# Minibinder variants against Bacillota pyridoxamine 5'-phosphate oxidase

The target is pyridoxamine 5'-phosphate oxidase from Bacillota.

Target sequence: MSHLSFFQSLDFDNALEVVTRIFQRFPLQYGTTLGLDGHPQIRPLEFKFEKDGVLYFDTVTFYTSYKEMLVHPYVQLCICDQETMTYLRLGGRVNFTTDKEIINRCFEASPVLTSQFDKRRDFVVAYYLTEAWAEFASFSPELPTKHYELPNKYDY

Starting binder: QSYRELLREAVEAARAVLEEYDEDLDEDENEEAFSEAAQVFHYAVLAIAEEAQERNSDAAFDEFVKYLDEAQEDFFRLVRAR

In silico complex, binder last:
Amino acid sequence: MSHLSFFQSLDFDNALEVVTRIFQRFPLQYGTTLGLDGHPQIRPLEFKFEKDGVLYFDTVTFYTSYKEMLVHPYVQLCICDQETMTYLRLGGRVNFTTDKEIINRCFEASPVLTSQFDKRRDFVVAYYLTEAWAEFASFSPELPTKHYELPNKYDY
Amino acid sequence: QSYRELLREAVEAARAVLEEYDEDLDEDENEEAFSEAAQVFHYAVLAIAEEAQERNSDAAFDEFVKYLDEAQEDFFRLVRAR
Repeated sequence: MSHLSFFQSLDFDNALEVVTRIFQRFPLQYGTTLGLDGHPQIRPLEFKFEKDGVLYFDTVTFYTSYKEMLVHPYVQLCICDQETMTYLRLGGRVNFTTDKEIINRCFEASPVLTSQFDKRRDFVVAYYLTEAWAEFASFSPELPTKHYELPNKYDY
Repeated sequence: QSYRELLREAVEAARAVLEEYDEDLDEDENEEAFSEAAQVFHYAVLAIAEEAQERNSDAAFDEFVKYLDEAQEDFFRLVRAR
């Protein structure tokens, strides 16, 4: 399936579908944090899975980004598809969890995480977003511009 | 109470969890013990981080991160020793 056909297949009235299917298709996102020195920081991050409207990620507790999120718990992630000049941004407030079932699901979703940390799972924490929002935009005339709010059960 | 003392206490809380388990654990019991200790450590760290966020100053953040690095190293040694 071409990238344009993929984006055209999305139900743009379903915010959760738009975000989850795009992050699954383009699984390496660039994620930003506010640096400890007050300057922006960016590195690749990876969406892991969705459950009950909650978007889950993981990090490793000795990463600088983990410490940055502890101090300034707001992040944004972005993917950009150069073929269609299309991007998706996701932002929100980080909430860490060490729930064993959630951690196990992160490992199941990621061969890279498993290969690096299966013997060191105590280094891994998961997180989910509250106050979440997304923006879909494209320079392709066949695709819409959309802004979404993505509340979940933890927002209430 | 300083962030150094608070983070040291977080390590000791994790140690106390591991001390409730026998030293001759099988693999499943070891994984459970480490998971519980990591959870206790992590929640203590989050509480201290929230206080640092409330102070919202470069000095508070620098102090927190410095002693978090020390506490994490101590916690990882604690887990690896078992």

All structures and binding outcomes here are predictions from modeled complexes, not measurements.

## Trial 1: L46F + D58R

For this binder, L46F + D58R is predicted to help binding greatly. On binder helix 2, L46 touches only target F96, whereas F46 reaches target Y66, F96, T97, T98 and V125. On helix 3, R58 meets target D37, where D58 has no steady partner. The aromatic ring probably fills a largely hydrophobic patch better, though arginine beside an acidic loop may also contribute. This variant becomes the parent sequence.

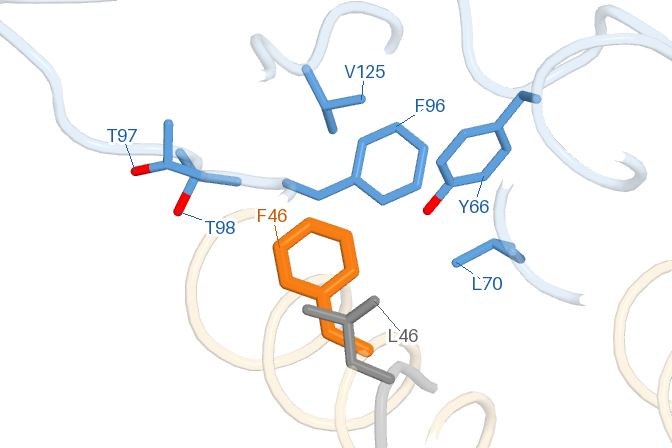
L46F beside target Y66, F96 and V125, with the old side chain gray, the new one orange and target residues blue. Here and below, any dashes link polar atoms that lie close in one sampled model; only those that persist from model to model count as bonds in the text.

## Trial 2: F46L + Q72H

According to the prediction, F46L + Q72H makes the binder far worse at holding the target. Leucine keeps only target F96 from the ring's contacts. On helix 3, H72 rests against target T61 but loses glutamine's hydrogen bond to its backbone. Either loss could matter, and the parent sequence stays.

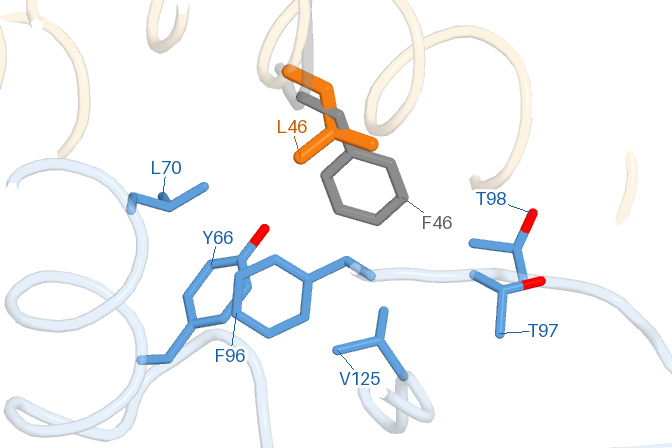
F46L beside target Y66, F96, T98 and V125.

## Trial 3: H42N

H42N raises the binder's predicted affinity. On helix 2, H42 touches target T61, T98 and V125 and hydrogen-bonds to the D122 backbone, while N42 keeps only V125. Elsewhere, binder F34 gains target D122, binder F76 gains target F62, and binder Q72 bonds to target K67. The smaller side chain may let both helices settle better. H42N is carried forward.

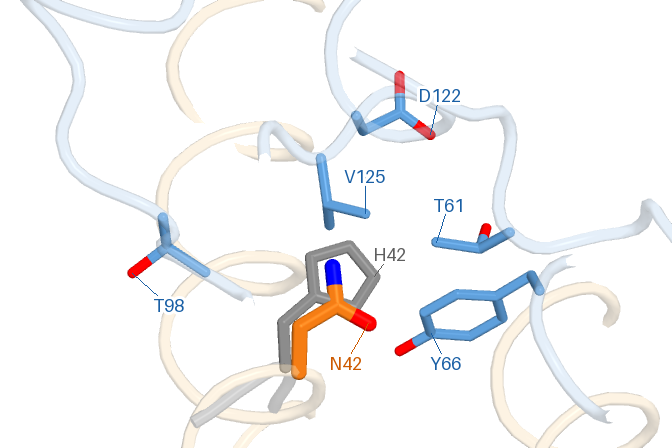
H42N among target T61, T98, D122 and V125.

## Trial 4: N42H + L68E

For this binder, N42H + L68E is expected to hinder binding. Histidine recovers its earlier contacts, and those that accompanied N42 disappear. On helix 3, L68 only grazes target K67 and L70, while E68 forms a salt bridge with K67. Given trial 3, histidine is the likelier cause. Neither substitution is kept.

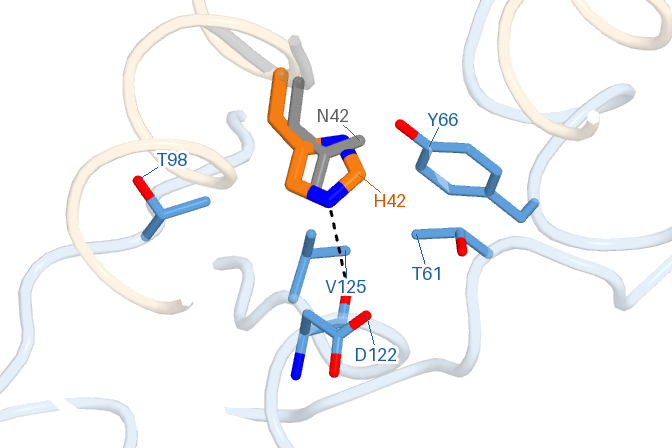
N42H among target T61, T98, D122 and V125.

## Trial 5: F34D + L68E

According to the prediction, F34D + L68E leaves the binder about as good at holding the target. E68 again pairs with target K67, but binder Q72 loses its bonds to that lysine and the target T61 backbone, bonding to the T61 side chain instead. On helix 2, D34 replaces a ring against target D122 with a like charge. Gains and losses may cancel. The parent sequence stays.

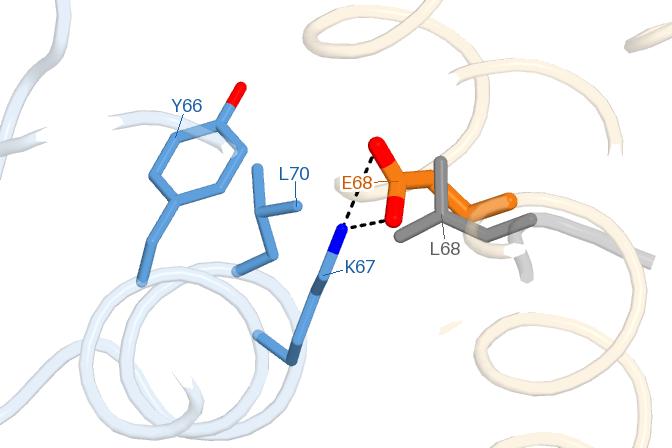
L68E beside target Y66, K67 and L70.

## Trial 6: Q39F + D69F

Q39F + D69F sharply lowers predicted affinity. In the parent sequence, Q39 on helix 2 lies against target T98, and D69 on helix 3 forms a salt bridge with target K67. The variant cannot be placed reliably, so its contacts are unknown. Losing the charge pair or crowding polar sites with rings could be responsible. Both substitutions are dropped.

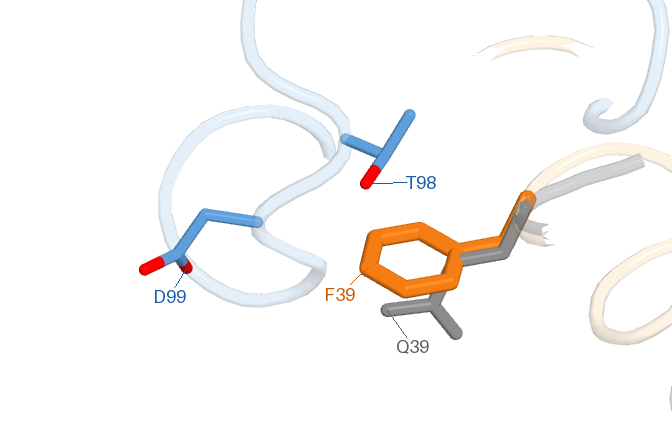
Q39F near target T98 and D99, with the variant laid onto the parent sequence's pose.

## Trial 7: V45I + Q72R

For this binder, V45I + Q72R is predicted to hinder binding severely. I45 on helix 2 touches target L70, as valine does. R72 keeps the bond to the target T61 backbone and reaches F62, but loses the bond to K67, and binder F76 loses target F62. A long cation beside a lysine may be unfavorable, although isoleucine's extra bulk cannot be excluded. The parent sequence stays.

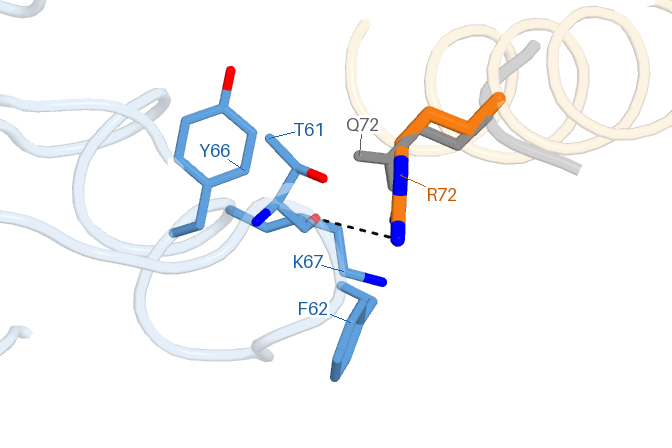
Q72R among target T61, F62, Y66 and K67.

## Trial 8: E31P + R58Y

According to the prediction, E31P + R58Y makes the binder much worse at holding the target. P31 gives up glancing contacts with target D118, K119 and R121, and proline may distort helix 2. Y58 trades arginine's hydrogen bond to the target L36 backbone for contact with G38. The effects cannot be separated, and neither substitution is kept.

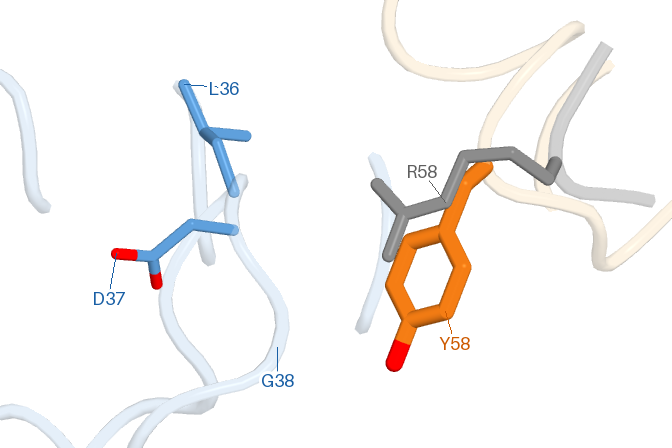
R58Y beside target L36, D37 and G38.

## Trial 9: E32W + L68M

E32W + L68M lowers computed affinity. E32 on helix 2 has no steady partner, whereas W32 leans on target K100, and binder E36 gains a salt bridge to that lysine. M68 remains as peripheral as leucine, brushing target Y66 and L70. These contacts do not explain the decline. The parent sequence stays.

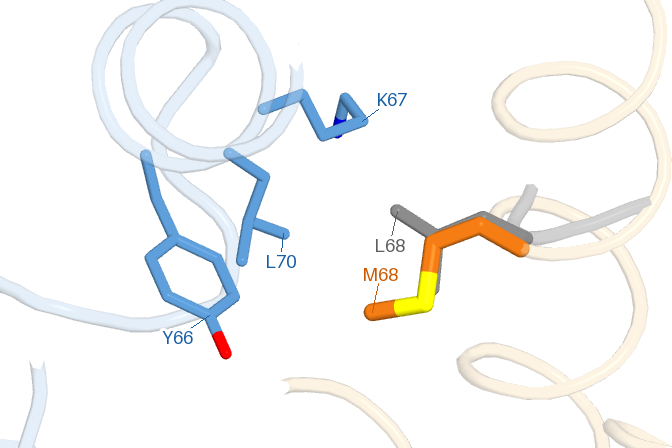
L68M beside target Y66, K67 and L70.

## Trial 10: F46Q + V79Y

For this binder, F46Q + V79Y is expected to hinder binding. Q46 hydrogen-bonds to target Y66 and still touches F96, but loses T97, T98 and V125. On helix 3, Y79 only skims target R120, like valine. The likely reading is that a polar bond cannot replace the ring's broad coverage. Both substitutions are dropped.

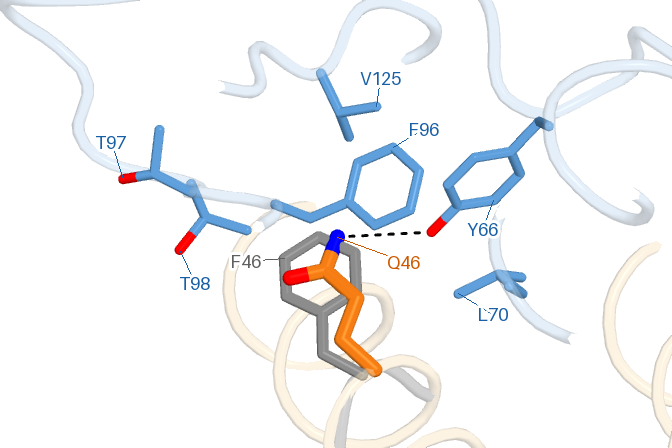
F46Q beside target Y66, F96, T98 and V125.

## Trial 11: N42H + Q72D

According to the prediction, N42H + Q72D makes the binder worse at holding the target. As histidine regains its contacts, binder F34 again loses target D122 and binder F76 loses target F62. Aspartate appears too short to keep glutamine's hydrogen bonds to target T61 and K67. Both changes may cost something, and the parent sequence stays.

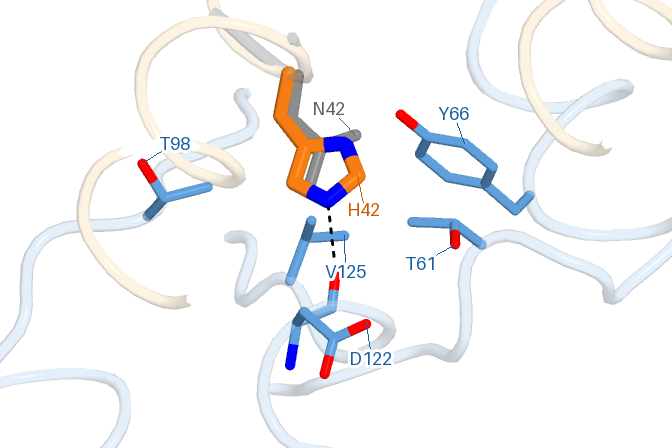
N42H among target T61, Y66, D122 and V125.

## Trial 12: E27D + F61W

E27D + F61W keeps predicted affinity about unchanged. On helix 2, the shorter D27 loses the salt bridge to target K119. On helix 3, W61 keeps phenylalanine's contact with target V71 and adds target L34 and H72. The changes may offset each other, or both may matter little. Neither is kept.

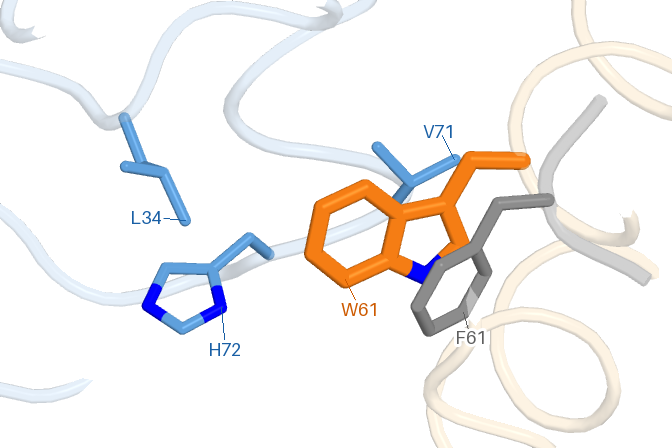
F61W beside target L34, V71 and H72.

## Trial 13: Y43Q + R80E

For this binder, Y43Q + R80E is predicted to help binding. On helix 2, Y43 hardly reaches target T98, while Q43 hydrogen-bonds to it. On helix 3, R80 sits near the like charge of target R120, whereas E80 has no steady contact. The new bond, relief of repulsion, or both could account for the gain. Both substitutions enter the parent sequence.

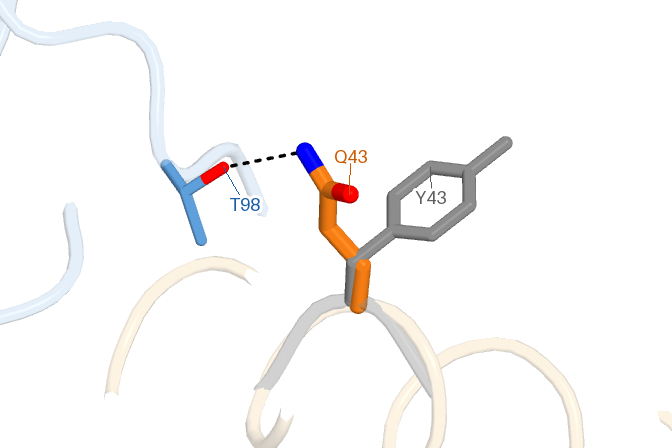
Y43Q beside target T98.

## Trial 14: F34Y + L68F

According to the prediction, F34Y + L68F makes the binder no clearly better or worse at holding the target. Y34 keeps target D122 and adds R120. F68 sits more fully than leucine against target Y66, K67 and L70. Binder Q72 loses its bond to target K67, which may offset the added contact. The parent sequence stays.

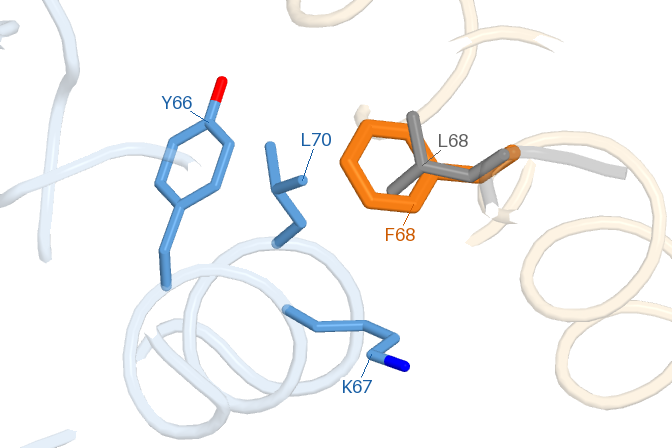
L68F beside target Y66, K67 and L70.

## Trial 15: D62Y

D62Y leaves modeled affinity about the same. D62 on helix 3 has no steady partner, while Y62 touches target L36 and hydrogen-bonds to the D37 backbone. The contacts do not explain why this brings no benefit. The substitution is not kept.

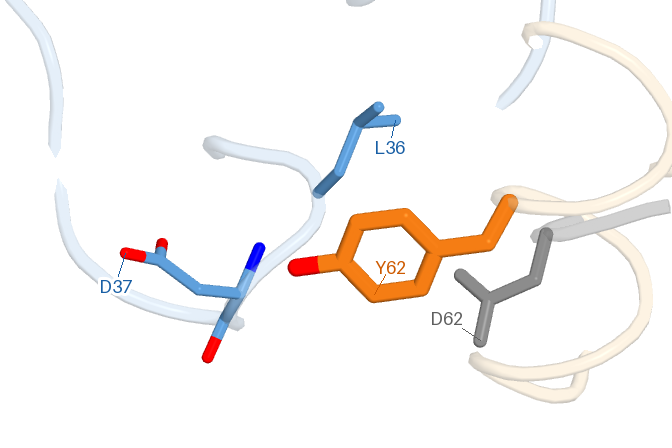
D62Y beside target L36 and D37.

## Trial 16: E27K + F61S

For this binder, E27K + F61S is predicted to be roughly binding-neutral. K27 replaces the salt bridge to target K119 with a like charge, and the small S61 still touches target V71. Together with trial 12, this suggests that both positions are tolerant. The parent sequence stays.

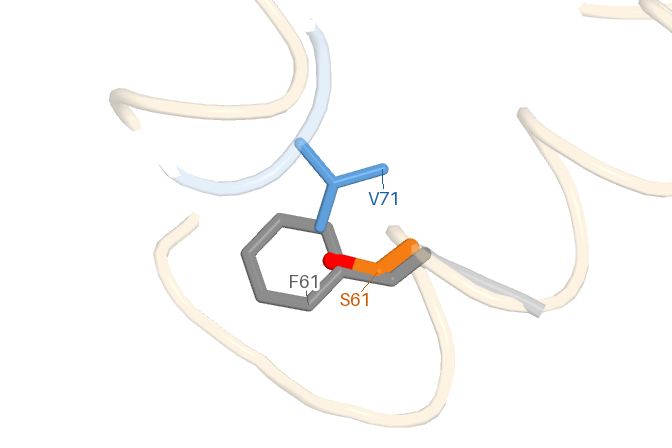
F61S beside target V71.

## H42N + Y43Q + L46F + D58R + R80E

The best design combines the substitutions of trials 1, 3 and 13. It is predicted to bind far better than the start, and its interface is modeled with confidence.

Final binder: QSYRELLREAVEAARAVLEEYDEDLDEDENEEAFSEAAQVFNQAVFAIAEEAQERNSRAAFDEFVKYLDEAQEDFFRLVEAR

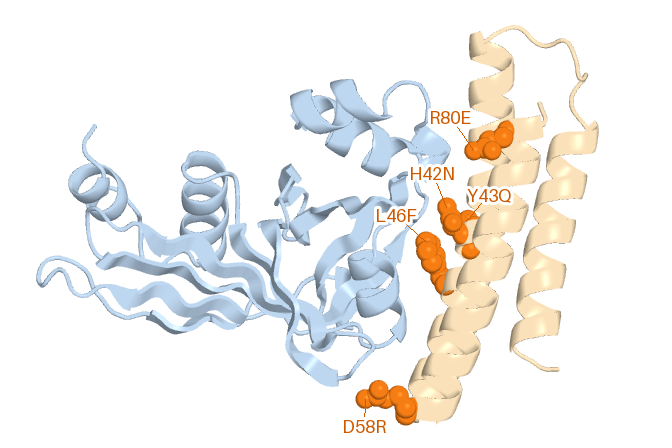
The whole final complex, with the target pale blue, the binder pale orange and side chains that differ from the start as orange spheres.

## What the target wants

On binder helix 2, the predictions favor phenylalanine at 46, covering the target patch around Y66, F96 and V125. Nearby they favor amides: asparagine over histidine at 42, the only gain isolated by a single substitution, and glutamine at 43, facing target T98. Binder V45 and A49, with F64 from helix 3, supply nonpolar contact with target L70.

On helix 3, they favor keeping Q72 and D69 as polar partners for target T61 and K67, with arginine at 58 near target D37 and glutamate over arginine at 80 near target R120. These preferences all rest on paired substitutions.

The predictions argue against proline at binder position 31, phenylalanines at 39 and 69 together, and replacing F46 or Q72. Positions 27 and 61 appear flexible, and larger aromatics at 34, 61, 62 and 68 add contact without improving predicted binding in the variants tried.